# Shaping a minibinder against ribosomal protein bL12

The target, from large ribosomal subunit protein bL12 of Cytophaga hutchinsonii: MADLKAFAEQLVNLTVKEVNELASILKDEYGIEPAAAAVVVSGGGDAAAAVEEKTAFDVILKSAGASKLAVVKLVKDLTGLGLKEAKDLVDGAPKPVKEGASKDEAEAIKKQLEEAGAEVEIK

The starting minibinder, 65 residues long: SGRRERFEAVAQAAKNGKYSKREVNRRFWQLLKEMLEEDEDEDEEELEEDFEYLLELFLRVRRAQ

Predicted starting complex, target first:
Amino acid sequence: MADLKAFAEQLVNLTVKEVNELASILKDEYGIEPAAAAVVVSGGGDAAAAVEEKTAFDVILKSAGASKLAVVKLVKDLTGLGLKEAKDLVDGAPKPVKEGASKDEAEAIKKQLEEAGAEVEIK
Amino acid sequence: SGRRERFEAVAQAAKNGKYSKREVNRRFWQLLKEMLEEDEDEDEEELEEDFEYLLELFLRVRRAQ
């Protein structure tokens, strides 16, 4: 039985040297580079517990639903695409309609599309 | 133009109570598809005007259902 609590205790007790060695192993064996390592340059103390707040969101149109024409209008306005391109985007769902939006912008777009009957996911 | 006459014919049939919400969605989508396929080199402004007209008809039909 895996005991996650005991494992967590071992992680918090690691020295900085041991944390650096573990990061090297992860990079070498799994191709994982800790993005937070650059942030730790100033202190070196808290690299193992980096907390990142997502600042850019992608709005994915999963399905246009029962009002496809209304969804096309919204997509055209949101993307600035021509009518043909907006129609093709809606027809080819699931597809992203907005990439790199703020959380508030992504939620507003999702709400608008859902009010038109679309199925939408923020990633 | 004959395109808007086709739009109005479909809208009238739907207003006469012949189509479900799903069928209205499908038929109006087909009208949009045909419009874009028929006039690939058509001026974008004209296409957008006809689309807005089609969308207005669609919304009127859906509101009446």

The site is mostly helical. The target offers nonpolar L69, V72 and L83 among the lysines K68, K73, K76, K84 and K87, beside a loop carrying A66 and S67. The binder meets it with helices 2 and 3. All structures and binding effects here are computed, and none is measured. Each step applies several swaps to the running best, initially the starting design.

## The loop edge and the nonpolar patch

Step 1 makes N25Q, L36Q and R62W, which are predicted to weaken binding greatly. Originally, binder N25 and R62 hydrogen-bond to the target's loop, while L36 lies against target L83, K84 and K87. Tryptophan cannot reproduce arginine's bonding pattern, and glutamine makes position 36 polar. The variant has no reliable placement, so these explanations are only inferences.

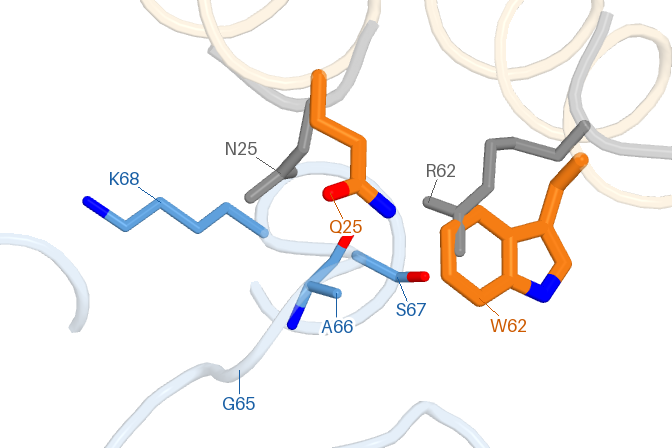
N25Q and R62W laid onto the earlier pose near target G65, A66, S67 and K68, with old side chains gray, new ones orange and target residues blue. These views use one predicted model apiece and draw its polar contacts as dashes; a bond that most other predictions lack is treated as absent in the text.

Step 2, with E48D, F51W and F58R in helix 3, gives a far poorer predicted binder. Its position on the target is uncertain. Shortening E48 may strain its salt bridge to target K76, tryptophan may crowd the place F51 occupies against target V72, K73 and L83, and arginine brings charge toward target L69.

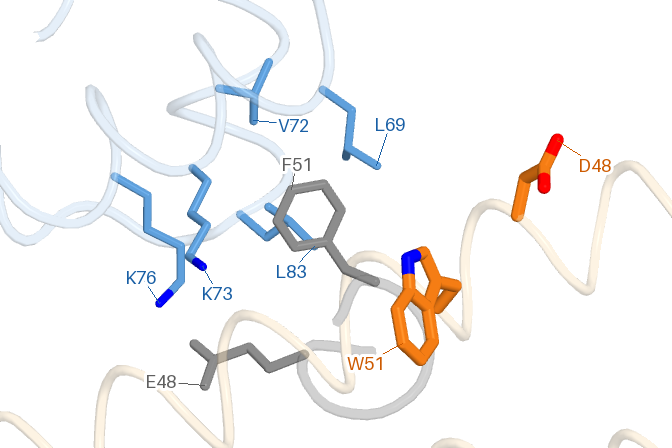
F51W and E48D with target L69, V72, K73, K76 and L83.

In step 3, W29E, L36D and L54Y are predicted to diminish binding sharply. Binder W29 had covered target K68, V72, K87, V90 and D91. No dependable pose emerges, but acids at 29 and 36 probably sacrifice nonpolar contact and are costly to bury.

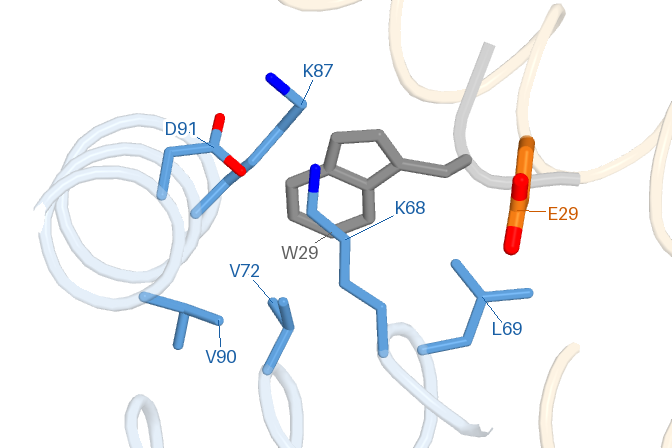
W29E with target K68, L69, V72, K87, V90 and D91.

Step 4 combines F28D, W29D and E48Q and is far inferior by the score. It removes neighbouring rings from helix 2, including the one resting on target L69, and neutralizes the partner of target K76. Any of these losses could explain why the variant cannot be placed convincingly.

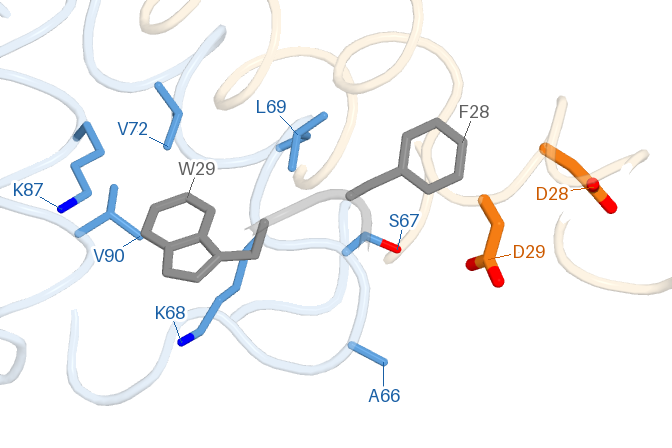
W29D and F28D laid onto the earlier pose near target K68, L69, V72 and K87.

Step 5 tries F28A, E44W and E48Q, yielding a much poorer predicted binder. Alanine probably cannot cover target L69 as F28 does, and a bulky ring replaces a glutamate that only grazed target G82 and L83. The new contacts remain unresolved.

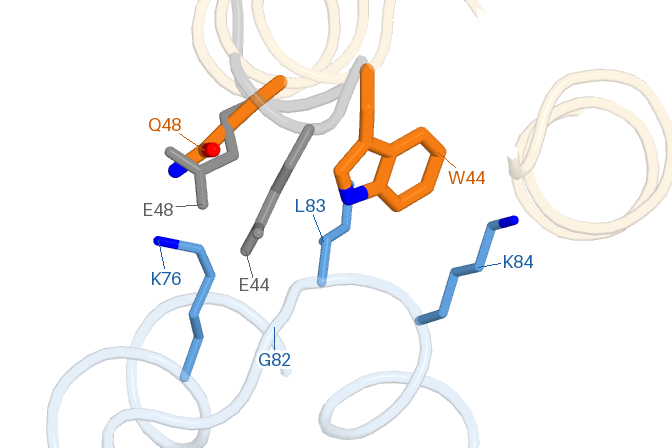
E48Q and E44W laid onto the earlier pose near target K76, G82, L83 and K84.

## The middle of helix 2 and its neighbours

Step 6 introduces L32F, D41G and F58Y, which are predicted to strengthen binding. Where L32 met target K87, F32 also reaches L69, V72 and L83. Binder Y58 keeps the ring's contacts and adds a hydrogen bond to target S67, while loop position 41 has no lasting contact before or after. Elsewhere, binder F51 gains target L69, although N25 loses hydrogen bonds to the target backbone and W29 loses target V90. No swap can take sole credit, and all three enter the running best.

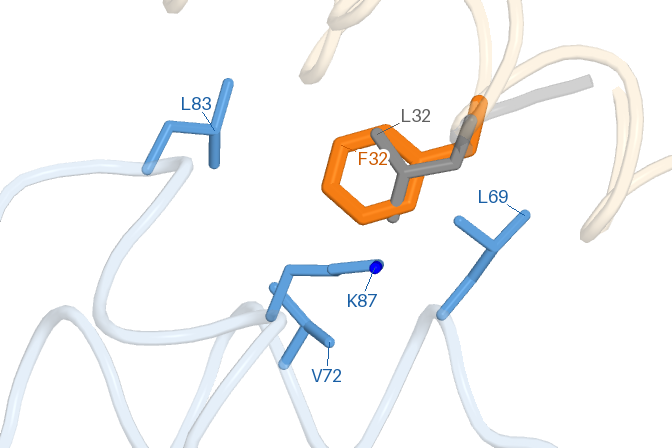
L32F with target L69, V72, L83 and K87.

With W29L, F32Y and E48Y, step 7 is predicted to weaken binding severely. The pose is unreliable, but plausible costs include a smaller side chain at 29, a hydroxyl facing the nonpolar patch, and no acid opposite target K76.

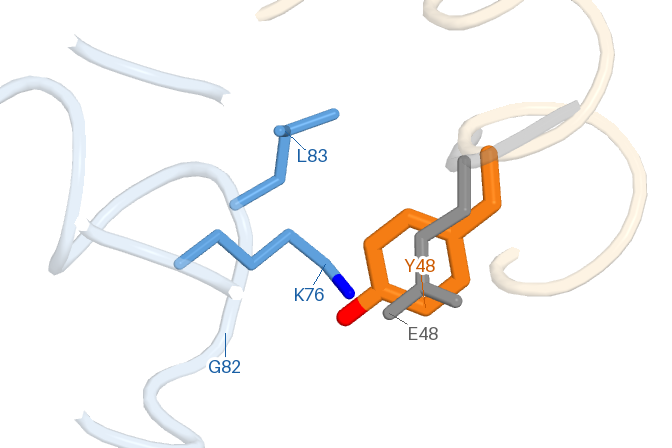
E48Y laid onto the earlier pose near target K76, G82 and L83.

Step 8 makes Q30R, F32L and Y58F, and predicted binding is about unchanged. Binder L32 gives up target V72 and L83, F58 lacks the bond to target S67, and position 30 stays out of the interface. Binder N25 recovers its backbone bonds and W29 regains target V90, perhaps compensating. Thus F32 and Y58 do not appear essential, though the running best keeps both.

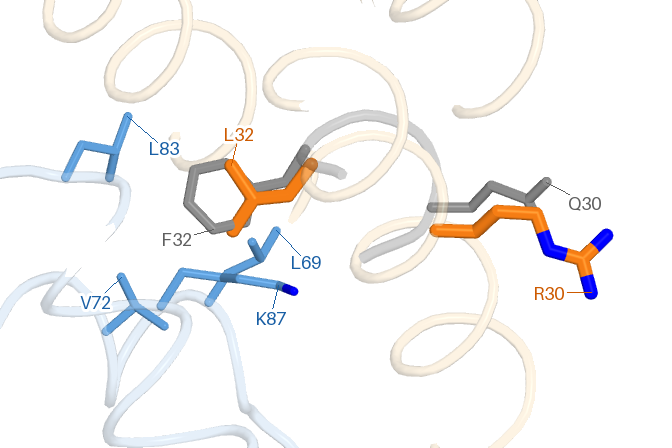
F32L and Q30R with target L69, V72, L83 and K87.

## Around target L83 and the lysine rim

F28I, M35L and L36D make step 9 far inferior by the score. No trustworthy pose is found. Binder M35 only brushed target L83, whereas F28 met target L69 and L36 lay along K84 and K87. Lysine has a long hydrocarbon stem, so leucine may suit these neighbours better than a short acid does.

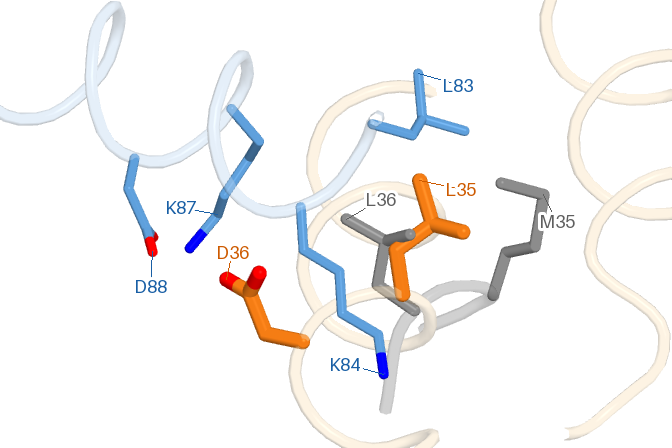
L36D and M35L laid onto the earlier pose near target L83, K84, K87 and D88.

Step 10 brings F28L, E44T and E48Y, predicted to diminish binding greatly. Binder L28 scarcely reaches target L69, and T44 loses the hydrogen bond that E44 now makes to the backbone of target L83. Binder Y48 touches target K76 and L83 but cannot form a salt bridge, and the bridge from binder E52 to target K73 also disappears. New hydrogen bonds to the target's loop apparently cannot offset this.

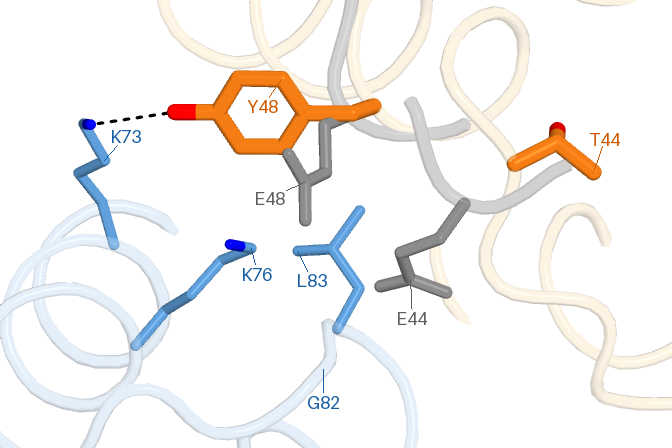
E48Y and E44T with target K73, K76, G82 and L83.

Step 11, comprising N25D, D39G and E46A, produces a better predicted binder. Binder D25 rests on target A66 as N25 did, A46 makes no stable contact, and G39 gives up a salt bridge to target K84, which binder L36 also leaves. The contacts do not explain the gain. This design becomes the running best.

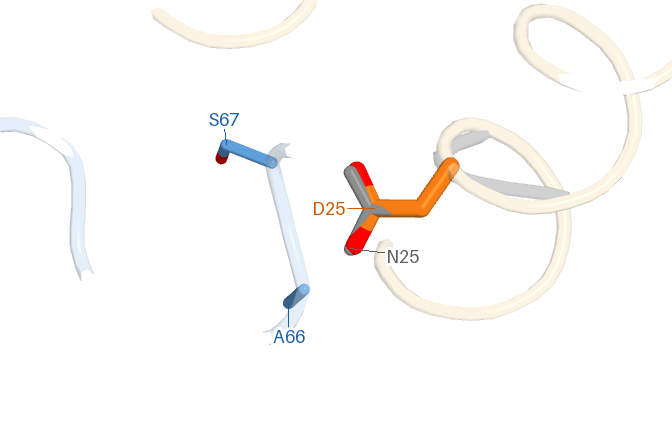
N25D with target A66 and S67.

## The helix 3 face and the binder's periphery

In step 12, E44V, L55W and Y58I are predicted to weaken binding. The larger W55 adds target A70 to its contacts with L69 and K73, but V44 and I58 cannot make side-chain hydrogen bonds to target L83 and S67. Those losses may outweigh the extra packing, even though binder D25 picks up a bond to S67.

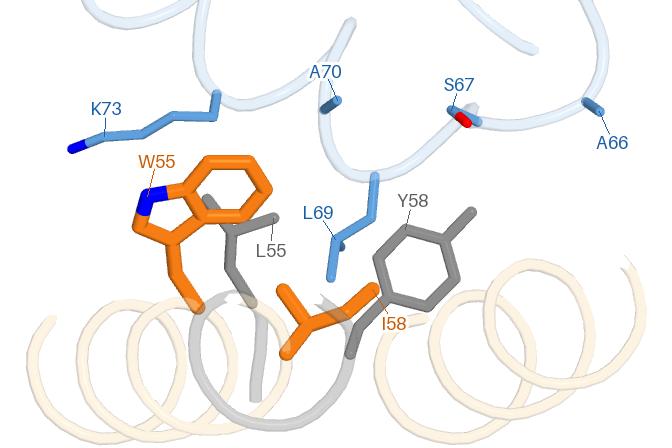
L55W and Y58I with target A66, S67, L69, A70 and K73.

Step 13 applies F32I, F51Y and L55G, and the result is a far poorer predicted binder. Binder Y51 adds a hydrogen bond to the backbone of target L69, but I32 retains only L69, G55 loses contact, and Y58 no longer bonds to target S67. Thinner packing is a likely cause, and flexible glycine may also loosen helix 3.

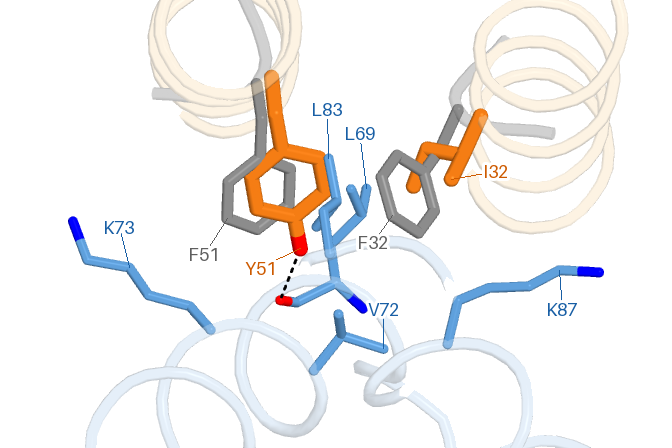
F51Y and F32I with target L69, V72, K73, L83 and K87.

Step 14 makes K33S, E34R and E49R, which are predicted to boost binding. Binder S33 only skims target K87, which K33 had leaned on, and positions 34 and 49 have no persistent target contact either way. Altered charge interactions within the binder might contribute, but the interface offers no clear reason. All three swaps are carried forward.

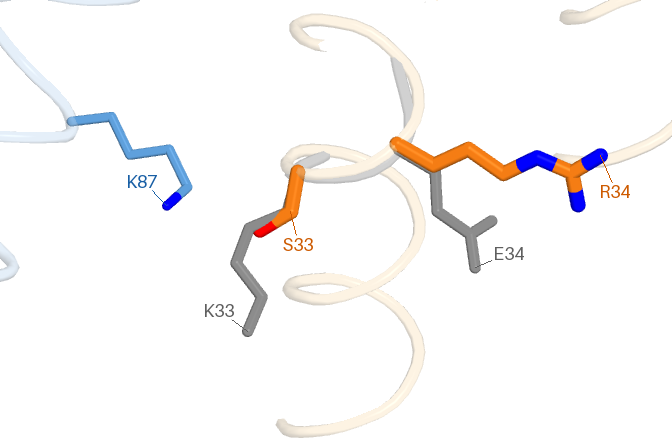
K33S and E34R with target K87.

L47M, L54G and Y58R leave step 15 greatly inferior by the score. Binder M47 is as marginal to target L83 as leucine was, and R58 preserves the contacts with target S67 and L69. However, G54 abandons L69, and binder D25 slips off target A66. Uncovering L69 while placing a charge beside it may be the cost.

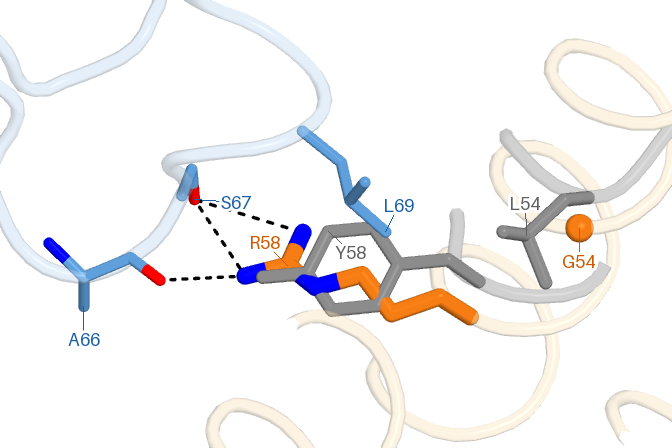
Y58R and L54G with target A66, S67 and L69.

Step 16 tests L47Y, E52K and R62G, predicted to weaken binding by a wide margin. Binder Y47 gains packing against target L83, and G62 loses only a faint contact with target S67. The likeliest liability is K52, which replaces a salt bridge to target K73 with a like charge, although this swap is not tested alone.

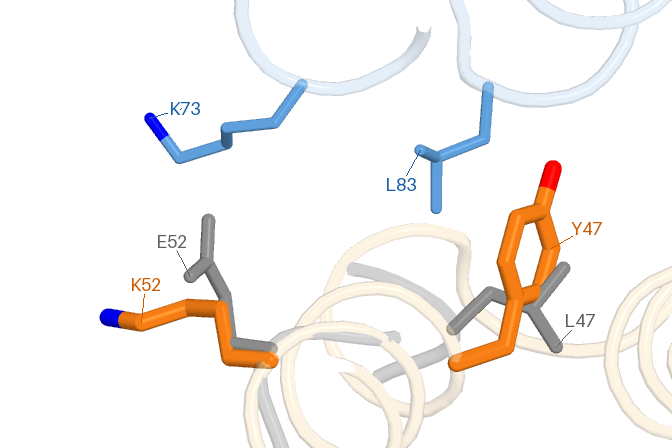
L47Y and E52K with target K73 and L83.

## The interface as a whole

The overall best is the design from step 14, a far better predicted binder than the start, with a confidently modelled interface. It carries N25D, L32F, K33S, E34R, D39G, D41G, E46A, E49R and F58Y.

Its sequence: SGRRERFEAVAQAAKNGKYSKREVDRRFWQLFSRMLEEGEGEDEEALERDFEYLLELYLRVRRAQ

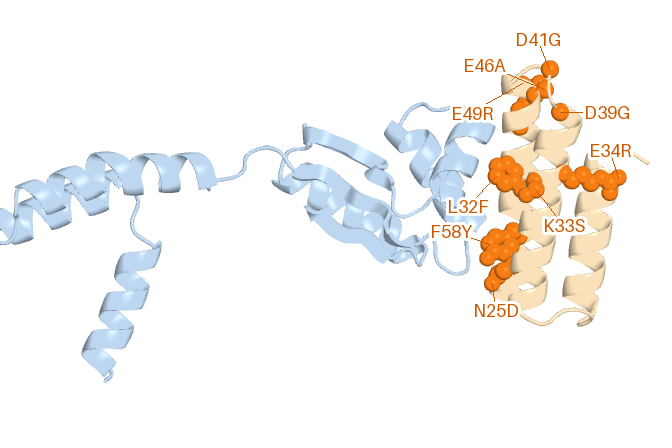
The final complex, with the target pale blue, the binder pale orange and side chains that differ from the start as orange spheres.

The predictions favor broad nonpolar coverage of target L69, V72 and L83 and the adjoining lysine stems. The binder supplies this through aromatic F28, W29 and F51, leucines at 36, 54 and 55, and phenylalanine at 32, where leucine also appears acceptable.

Around that centre, they favor binder glutamates at 48 and 52 opposite target K76 and K73, and at 44 beside the backbone of target L83. At the target's loop, binder D25 meets A66, and tyrosine or phenylalanine at 58 covers S67 and nearby L69.

Because the swaps come in groups, the cautions are inferences too. The predictions disfavor acids in place of the binder's nonpolar contacts, smaller side chains at 28 and 29, glycine at 54 or 55, and loss of the glutamates facing target K73 and K76.